Q: A glutamate sits on a helix of the SpoIIIAH-like family protein from Caldicellulosiruptor naganoensis, beside an isoleucine and one turn from a leucine. What does a nanobody need to fit there?

The target sequence: MEVSKQVDTGGENVLDEIKLRREIERSKEINALKNLRDEKADEDSRKLIDKKISEIVDNTNKEMICENVFSSKGIGDCTVLFSGDIVYVITQKKLSKQQVIQIQSTVMNVFRVKIDRIRITSSSQ

The starting nanobody: QVQLVESGGGLVQAGGSLRLSCAASGATFSLNAMTWFRQAPGKEREFVAAVRLSSGSTTYLPSVKGRFTISRDNAKNTVYLQMSSLKPEDTAVYYCGGYRRDPRNPGDVTYYWGQGTQVTVSS

Predicted complex (target, then binder):
């Protein structure tokens, strides 16, 4: 299954645009949660909000870990997005079978997900 | 720690142009990106454009792509939004924003907002 919003513009900036939007979306979400937490006096509500913030931060760190691993292994520039219990991997170039296996293995290890939760697509145009 | 002040808003006829400015002060060297959002009455705040300060990479809301250009002047710590071919639906309060990544925990980011500047596009 491919991501419903496809990246259809060519060029070397496409993956960086996706990463920039991820950072903006995550920063806004964390900011909103921190504001909501500051409005709550109730300890249970603050604890729940802190858990949500931690989940967003941890998932973003895992995305970045995977991206760094792919770069170090010569797979090339990739963008990794965890959303709705699916890990999306968007690559700049078409991948060999061995590279697909490397991506799947890394994602399964870092995110602790099974192979059916991984979607890999190419952004090449 | 980072303060953002927008300017350049106003009333403009449809088809016209306007240039918004966002002056950043404080610990601006720590910002990873700067953004523009807008909010029309009764609507949620909507992303418009962003620029990554390290690379100059940009991204735009599809409906403004080709009409709006985000740019920066690093010497003045200022980001601009050049708006062209303005339409009544571009009427909104425009907010400058920016974020920085916590260097010790990169998934944790801090977001800063300006106070906004009004843009009104009349027919």
């Amino acid at each position: 299954m491919e991501v419903s919003k496809q990246v259809d513009t060519g060029g070397e900036n496409v993956l960086d645009e996706i990463k920039l939007r991820r950072e903006i979306e995550r920063s806004k979400e964390i900011n909103a949660l921190k504001n909501l937490r500051d409005e709550k006096a109730d300890e249970d509500s603050r604890k729940l909000i802190d858990k949500k913030i931690s989940e967003i931060v941890d998932n973003t760190n895992k995305e970045m870990i995977c991206e760094n691993v792919f770069s170090s292994k010569g797979i090339g520039d990739c963008t990794v997005l965890f959303s709705g219990d699916i890990v999306y991997v968007i690559t700049q170039k078409k991948l060999s079978k061995q590279q697909v296996i490397q991506i799947q293995s890394t994602v399964m290890n870092v995110f602790r997900v099974k192979i059916d939760r991984i979607r890999i697509t190419s952004s090449s145009q | 720690q980072v303060q953002l002040v927008e300017s350049g808003g106003g009333l403009v006829q449809a088809g016209g142009s306007l240039r918004l400015s966002c002056a950043a002060s404080g610990a601006t060297f720590s910002l990873n990106a700067m953004t523009w959002f807008r909010q029309a009455p009764g609507k949620e705040r909507e992303f418009v454009a962003a620029v990554r300060l390290s690379s100059g990479s940009t991204t735009y809301l599809p409906s403004v792509k080709g009409r709006f250009t985000i740019s920066r002047d690093n010497a003045k710590n200022t980001v601009y939004l050049q708006m062209s071919s303005l339409k009544p639906e571009d009427t909104a309060v425009y907010y400058c924003g920016g974020y920085r990544r916590d260097p010790r925990n990169p998934g944790d980011v801090t977001y800063y907002w300006g106070q906004g500047t009004q843009v009104t596009v009349s027919s």

A: Everything said here about structure and binding is computed, not measured. Numbering runs sequentially along each chain, without an antibody scheme. The glutamate is the target's E23, and its helix also presents D16, L20, I24 and S27. The nanobody meets this helix with CDR2, CDR3, framework residues and a little of CDR1, while CDR3 also reaches the target's V57, N61 and M64. Each step mutates the parent, the best design so far, and is compared with it.

Q: What does G107→D do in CDR3?

A: It makes the nanobody much less likely to bind, by the model. The glycine's backbone hydrogen-bonds to the target's N61, and the variant has no reliable pose. Such a close approach may leave no room for a charged side chain.

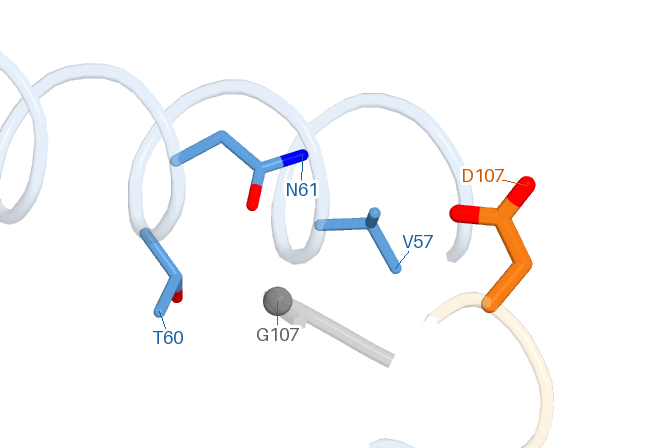
G107→D overlaid on the parent's pose near target V57, T60 and N61, with the old side chain gray, the new one orange and target residues blue. Dashes in these pictures mark polar contacts in a single prediction; some don't hold up in repeat predictions, and the text doesn't count them.

Q: And Y111→W, further along CDR3?

A: The model rates this design more likely to bind, and it becomes the parent. Tyrosine rests against the target's S27 and N31. Tryptophan keeps both, adds I24 and K28, and hydrogen-bonds to S27, including its backbone. The pose shifts and some packing elsewhere goes, but the larger ring's coverage of the helix probably outweighs that.

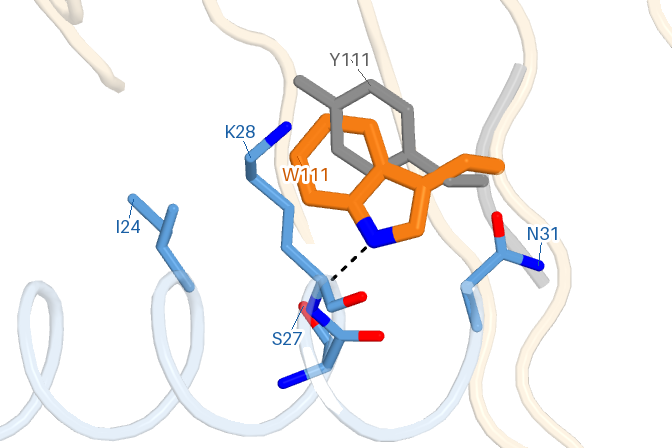
Y111→W beside target I24, S27, K28 and N31, with the old binder overlaid on the new pose.

Q: Next door, what about T110→R?

A: Binding becomes far less likely in the prediction. Threonine only grazes the target's N31 and K34, and no dependable pose emerges with arginine. A long, positive side chain may sit badly near that lysine.

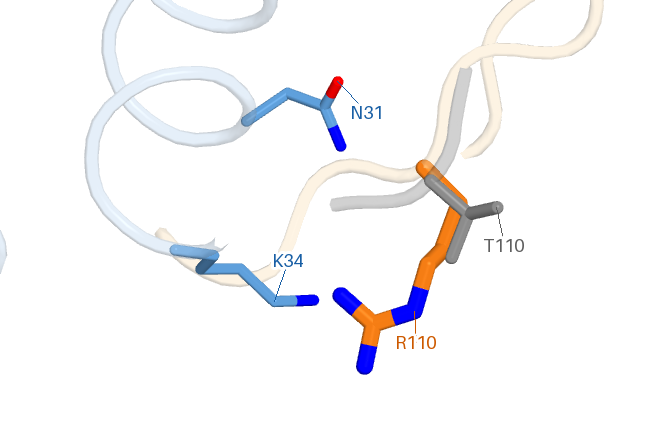
T110→R overlaid on the parent's pose near target N31 and K34.

Q: How do R52→F and G56→S in CDR2 fare together with W111→T?

A: The variant is much less likely to bind, by the model, and cannot be placed with confidence. In the parent, R52 lies against the target's L20 and forms a salt bridge with E23, W111 covers the helix around S27, and G56 makes no lasting contact. Losing the charge or the ring could hurt, but this step cannot separate them.

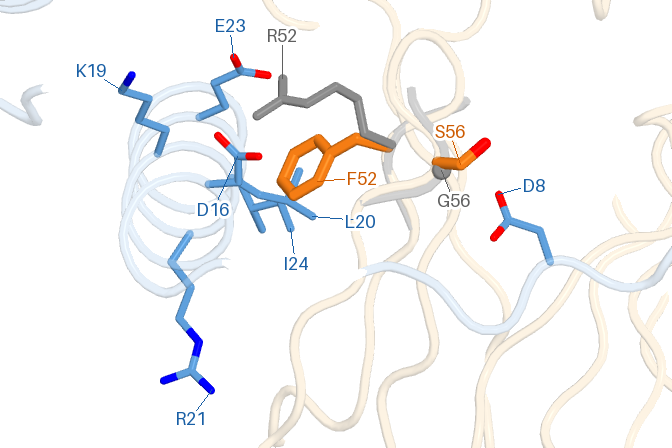
R52→F and G56→S overlaid on the parent's pose, with target residues including D16, L20 and E23.

Q: What happens with Y99→V in CDR3?

A: The predicted chance of binding falls steeply. Tyrosine hydrogen-bonds to the target's E23 and leans on I24 and S27. Valine, short and without a hydroxyl, loses the bond and hardly reaches the other two. New contacts elsewhere apparently do not compensate.

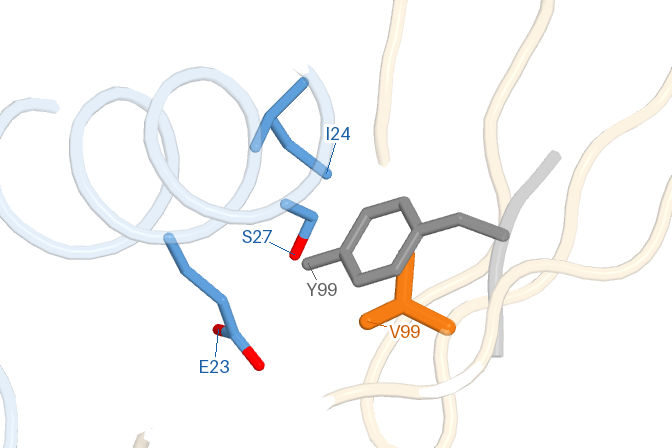
Y99→V beside target E23, I24 and S27.

Q: And T58→N in CDR2?

A: By the model, it is far less likely to bind. Threonine brushes the target's T9, E17 and L20, whereas asparagine holds no steady contact. The binder's R101 even gains a salt bridge to E23, so the contacts do not explain so large a drop.

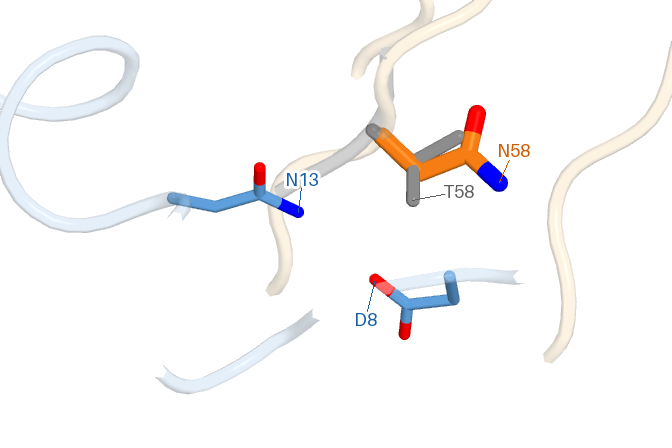
T58→N with target D8 and N13, the old binder overlaid on the new pose.

Q: What does S55→N do in the same loop?

A: The model finds binding much less likely. Serine has no regular partner, and asparagine just skims the target's D16. The pose moves, and the binder's F37, Y99 and P106 lose packing while R101 and N105 gain contacts. The cost may come from that rearrangement.

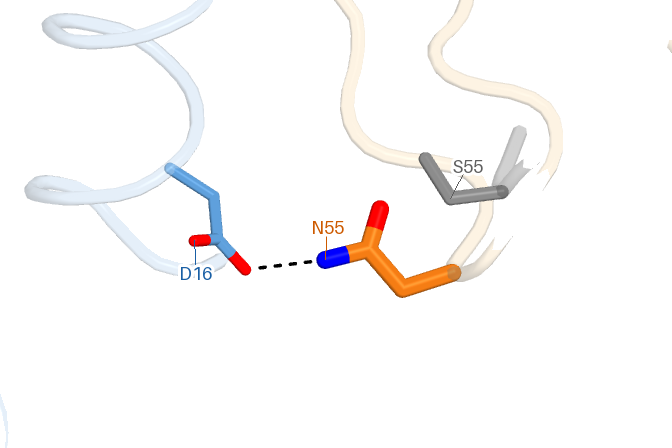
S55→N near target D16.

Q: How does R52→V fare?

A: This nanobody is predicted to be far less likely to bind. Valine still touches the target's L20 but cannot form arginine's salt bridge with E23. The pose shifts, and the binder's Y99 loses its bond to E23 too, although R101 picks up that glutamate. Hydrophobic contact alone seems insufficient at position 52.

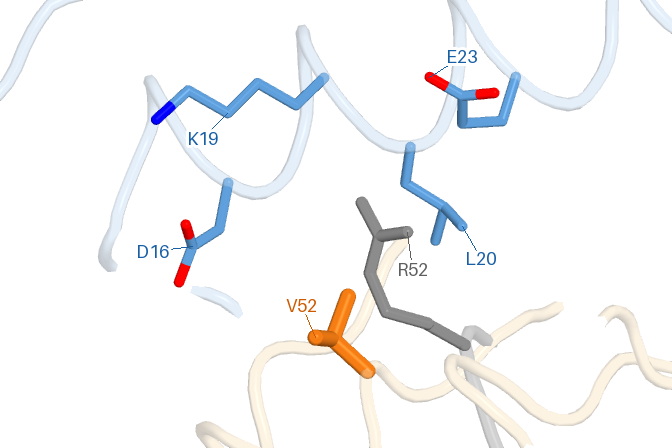
R52→V among target D16, K19, L20 and E23.

Q: What about Y99→N?

A: Binding is much less likely, by the model, and no convincing pose is found. Asparagine can donate hydrogen bonds, but it probably lacks tyrosine's reach to the target's E23, as well as a ring to lay on I24 and S27.

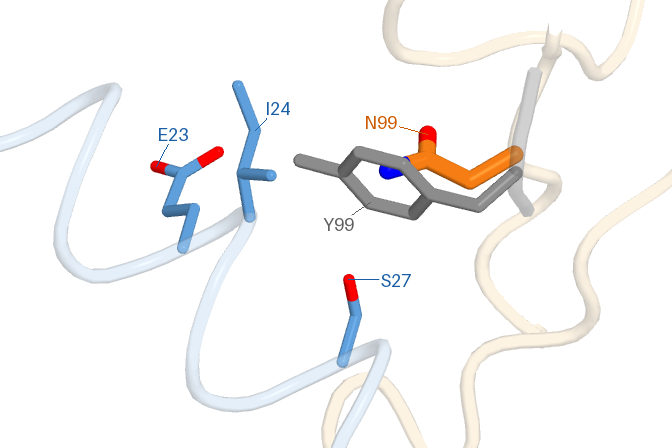
Y99→N overlaid on the parent's pose near target E23, I24 and S27.

Q: In CDR1, what does T35→D do?

A: It sharply lowers the modelled likelihood of binding. Threonine lies in faint contact with the target's I24, and the aspartate variant has no trustworthy pose. Burying a charge beside a hydrophobic residue is a plausible cause.

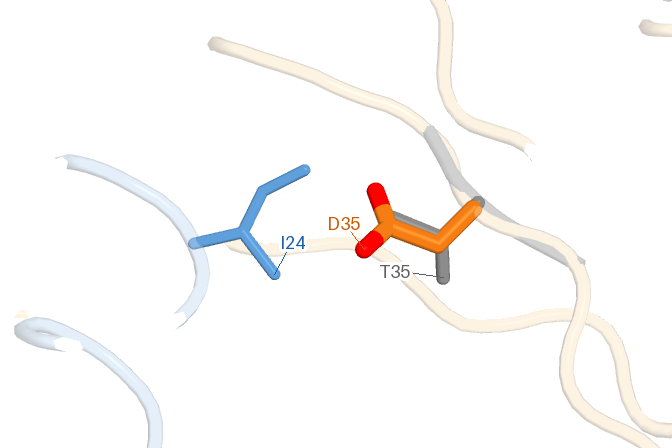
T35→D overlaid on the parent's pose near target I24.

Q: And S57→T in CDR2, with R101→K and W111→L in CDR3?

A: Together they leave the design far less likely to bind in the model, with its placement uncertain. The parent's S57 lightly touches the target's D16 and L20, and its R101 does the same at E23 and S27. Leucine cannot make tryptophan's side-chain hydrogen bond, which makes it a suspect, but no mutation is isolated.

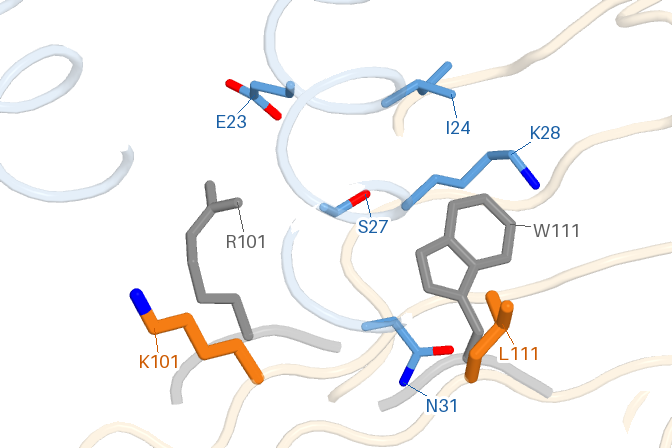
W111→L and R101→K overlaid on the parent's pose near target E23, I24, S27, K28 and N31.

Q: What about S57→T with T59→M in CDR2 and V109→P in CDR3?

A: This combination is more likely to bind, by the model, and all three mutations pass into the new parent. T57 now hydrogen-bonds to the target's D16 and packs against D16 and E17. M59 gives up threonine's E17 contact and hydrogen bond to R21, but stays against L20 and R21, where a flexible hydrophobic chain should suit. P109 only grazes S27, losing valine's packing on S27 and I30 and its backbone bonds to N31 and K34.

In the shifted pose, the binder's R52 bridges both D16 and E23, and R101 also pairs with E23. A better hold on these acids may explain the gain, though no single mutation can take the credit.

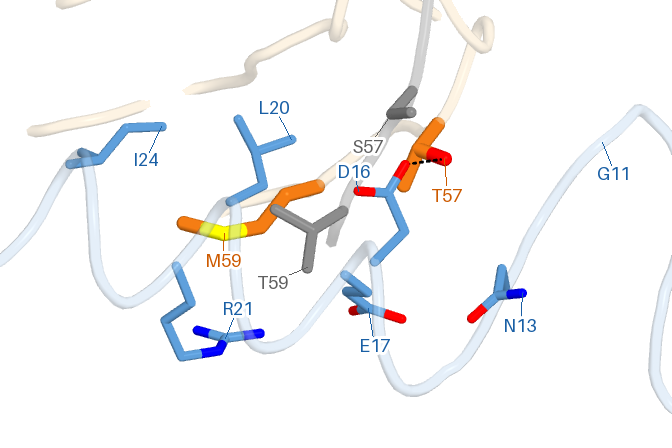
T59→M and S57→T, with target residues including D16, E17, L20 and R21.

Q: On this parent, what does R52→N do?

A: The model makes it less likely to bind. Both salt bridges, to the target's D16 and E23, disappear, and asparagine scarcely reaches L20. The binder's Y99 also lets go of its bond to E23. As with valine, the position appears to need arginine's length and charge.

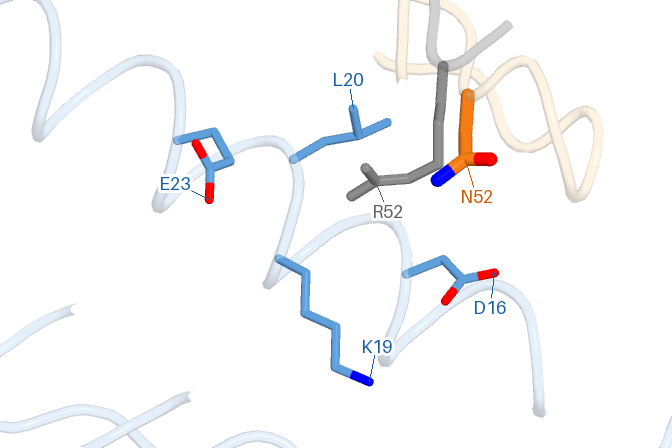
R52→N among target D16, K19, L20 and E23.

Q: How about T58→N, Y99→E and R101→Q at once?

A: Predicted binding is less likely than for the parent. E99 puts a negative charge near the target's E23, where tyrosine offered a hydrogen bond. Q101 loses arginine's salt bridge to E23 and merely brushes N68, while N58 stays marginal near L20. The pose moves and the binder's R52 loses its E23 bridge too. Poorer charge matching is a reasonable inference, but the blame cannot be divided.

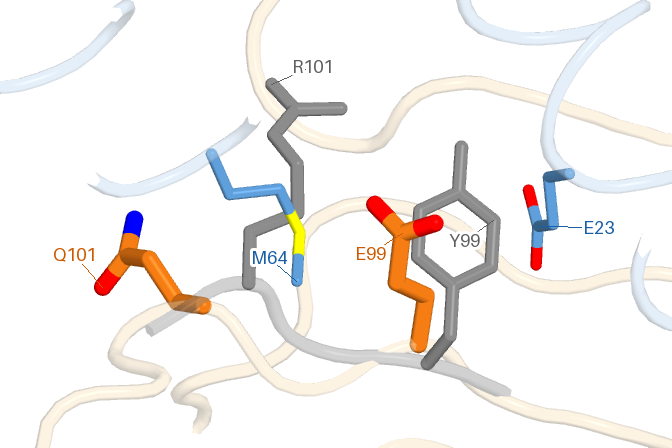
Y99→E and R101→Q near target E23 and M64, with the old binder overlaid on the new pose.

Q: What does P106→N do in CDR3?

A: It is less likely to bind, according to the model. Proline nestles against the target's N61 and M64. Asparagine keeps M64 and makes a backbone hydrogen bond to N61, so the contacts give no clear reason. Proline's rigidity may help shape the loop.

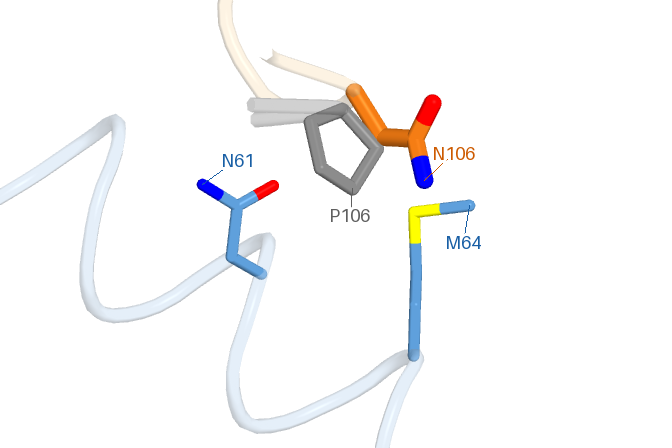
P106→N beside target N61 and M64.

Q: And R101→N?

A: The model judges binding far less likely. Asparagine retains contact with the target's M64 but loses the salt bridge to E23. As the pose shifts, the binder's T57, Y99 and N105 lose hydrogen bonds, and its R52 nears the target's like-charged K19. R101 may help hold the whole arrangement in register.

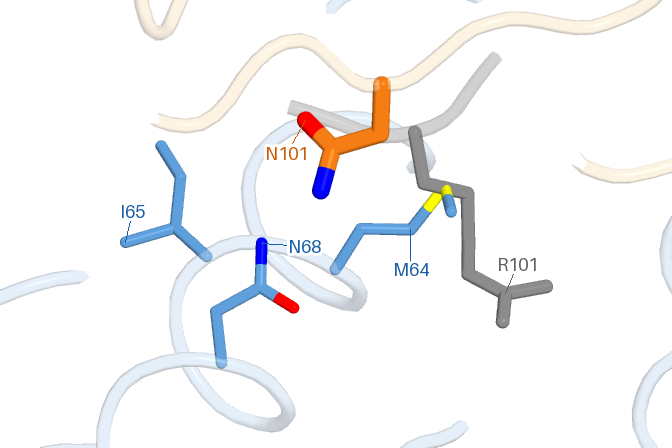
R101→N near target M64, I65 and N68, with the old binder overlaid on the new pose.

Q: What comes of M59→F, Y99→A and D108→A?

A: The result is much less likely to bind, by the model. F59 keeps the target's R21 but trades L20 for E17. A99 loses tyrosine's hold on E23, and A108 loses the salt bridge to K34 and most of its contact with the target's V57. The loss of Y99 fits the earlier steps, though any of the three could contribute.

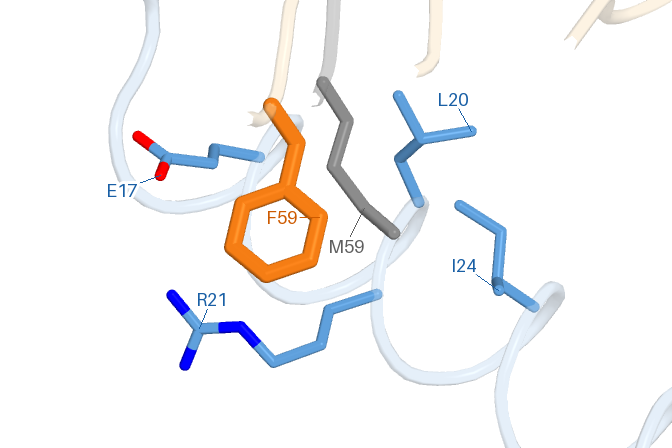
M59→F among target E17, L20, R21 and I24.

Q: Which design is best overall?

A: The one carrying S57→T, T59→M, V109→P and Y111→W. By the model it is far more likely to bind than the starting nanobody, with moderate confidence in the interface.

Its sequence: QVQLVESGGGLVQAGGSLRLSCAASGATFSLNAMTWFRQAPGKEREFVAAVRLSSGTTMYLPSVKGRFTISRDNAKNTVYLQMSSLKPEDTAVYYCGGYRRDPRNPGDPTWYWGQGTQVTVSS

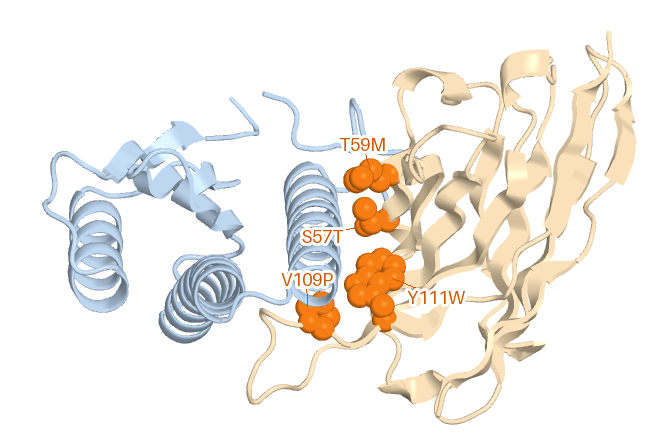
The final complex, with the target pale blue, the binder pale orange and the side chains that differ from the start as orange spheres.

Q: What does this target want from a binder?

A: The predictions favor long, positive side chains and hydrogen-bond donors facing its acids. The binder's R52 bridges D16 and E23, R101 and Y99 also hold E23, and S55 and T57 bond to D16. They favor tryptophan at 111 against the target's S27, and nonpolar cover for L20, I24 and K28, supplied by the binder's A50, M59, F47 and F37. In CDR3, they favor keeping P106 and G107 against the target's N61, while D108 pairs with K34, though it is never changed alone.

They disfavor shorter, uncharged replacements for R52 or R101, losing the tyrosine at 99, aspartate at 35 or 107, and arginine at 110. Even the lightly engaged positions 55 and 58 take asparagine poorly in the model, so little contact does not mean a position is free to change.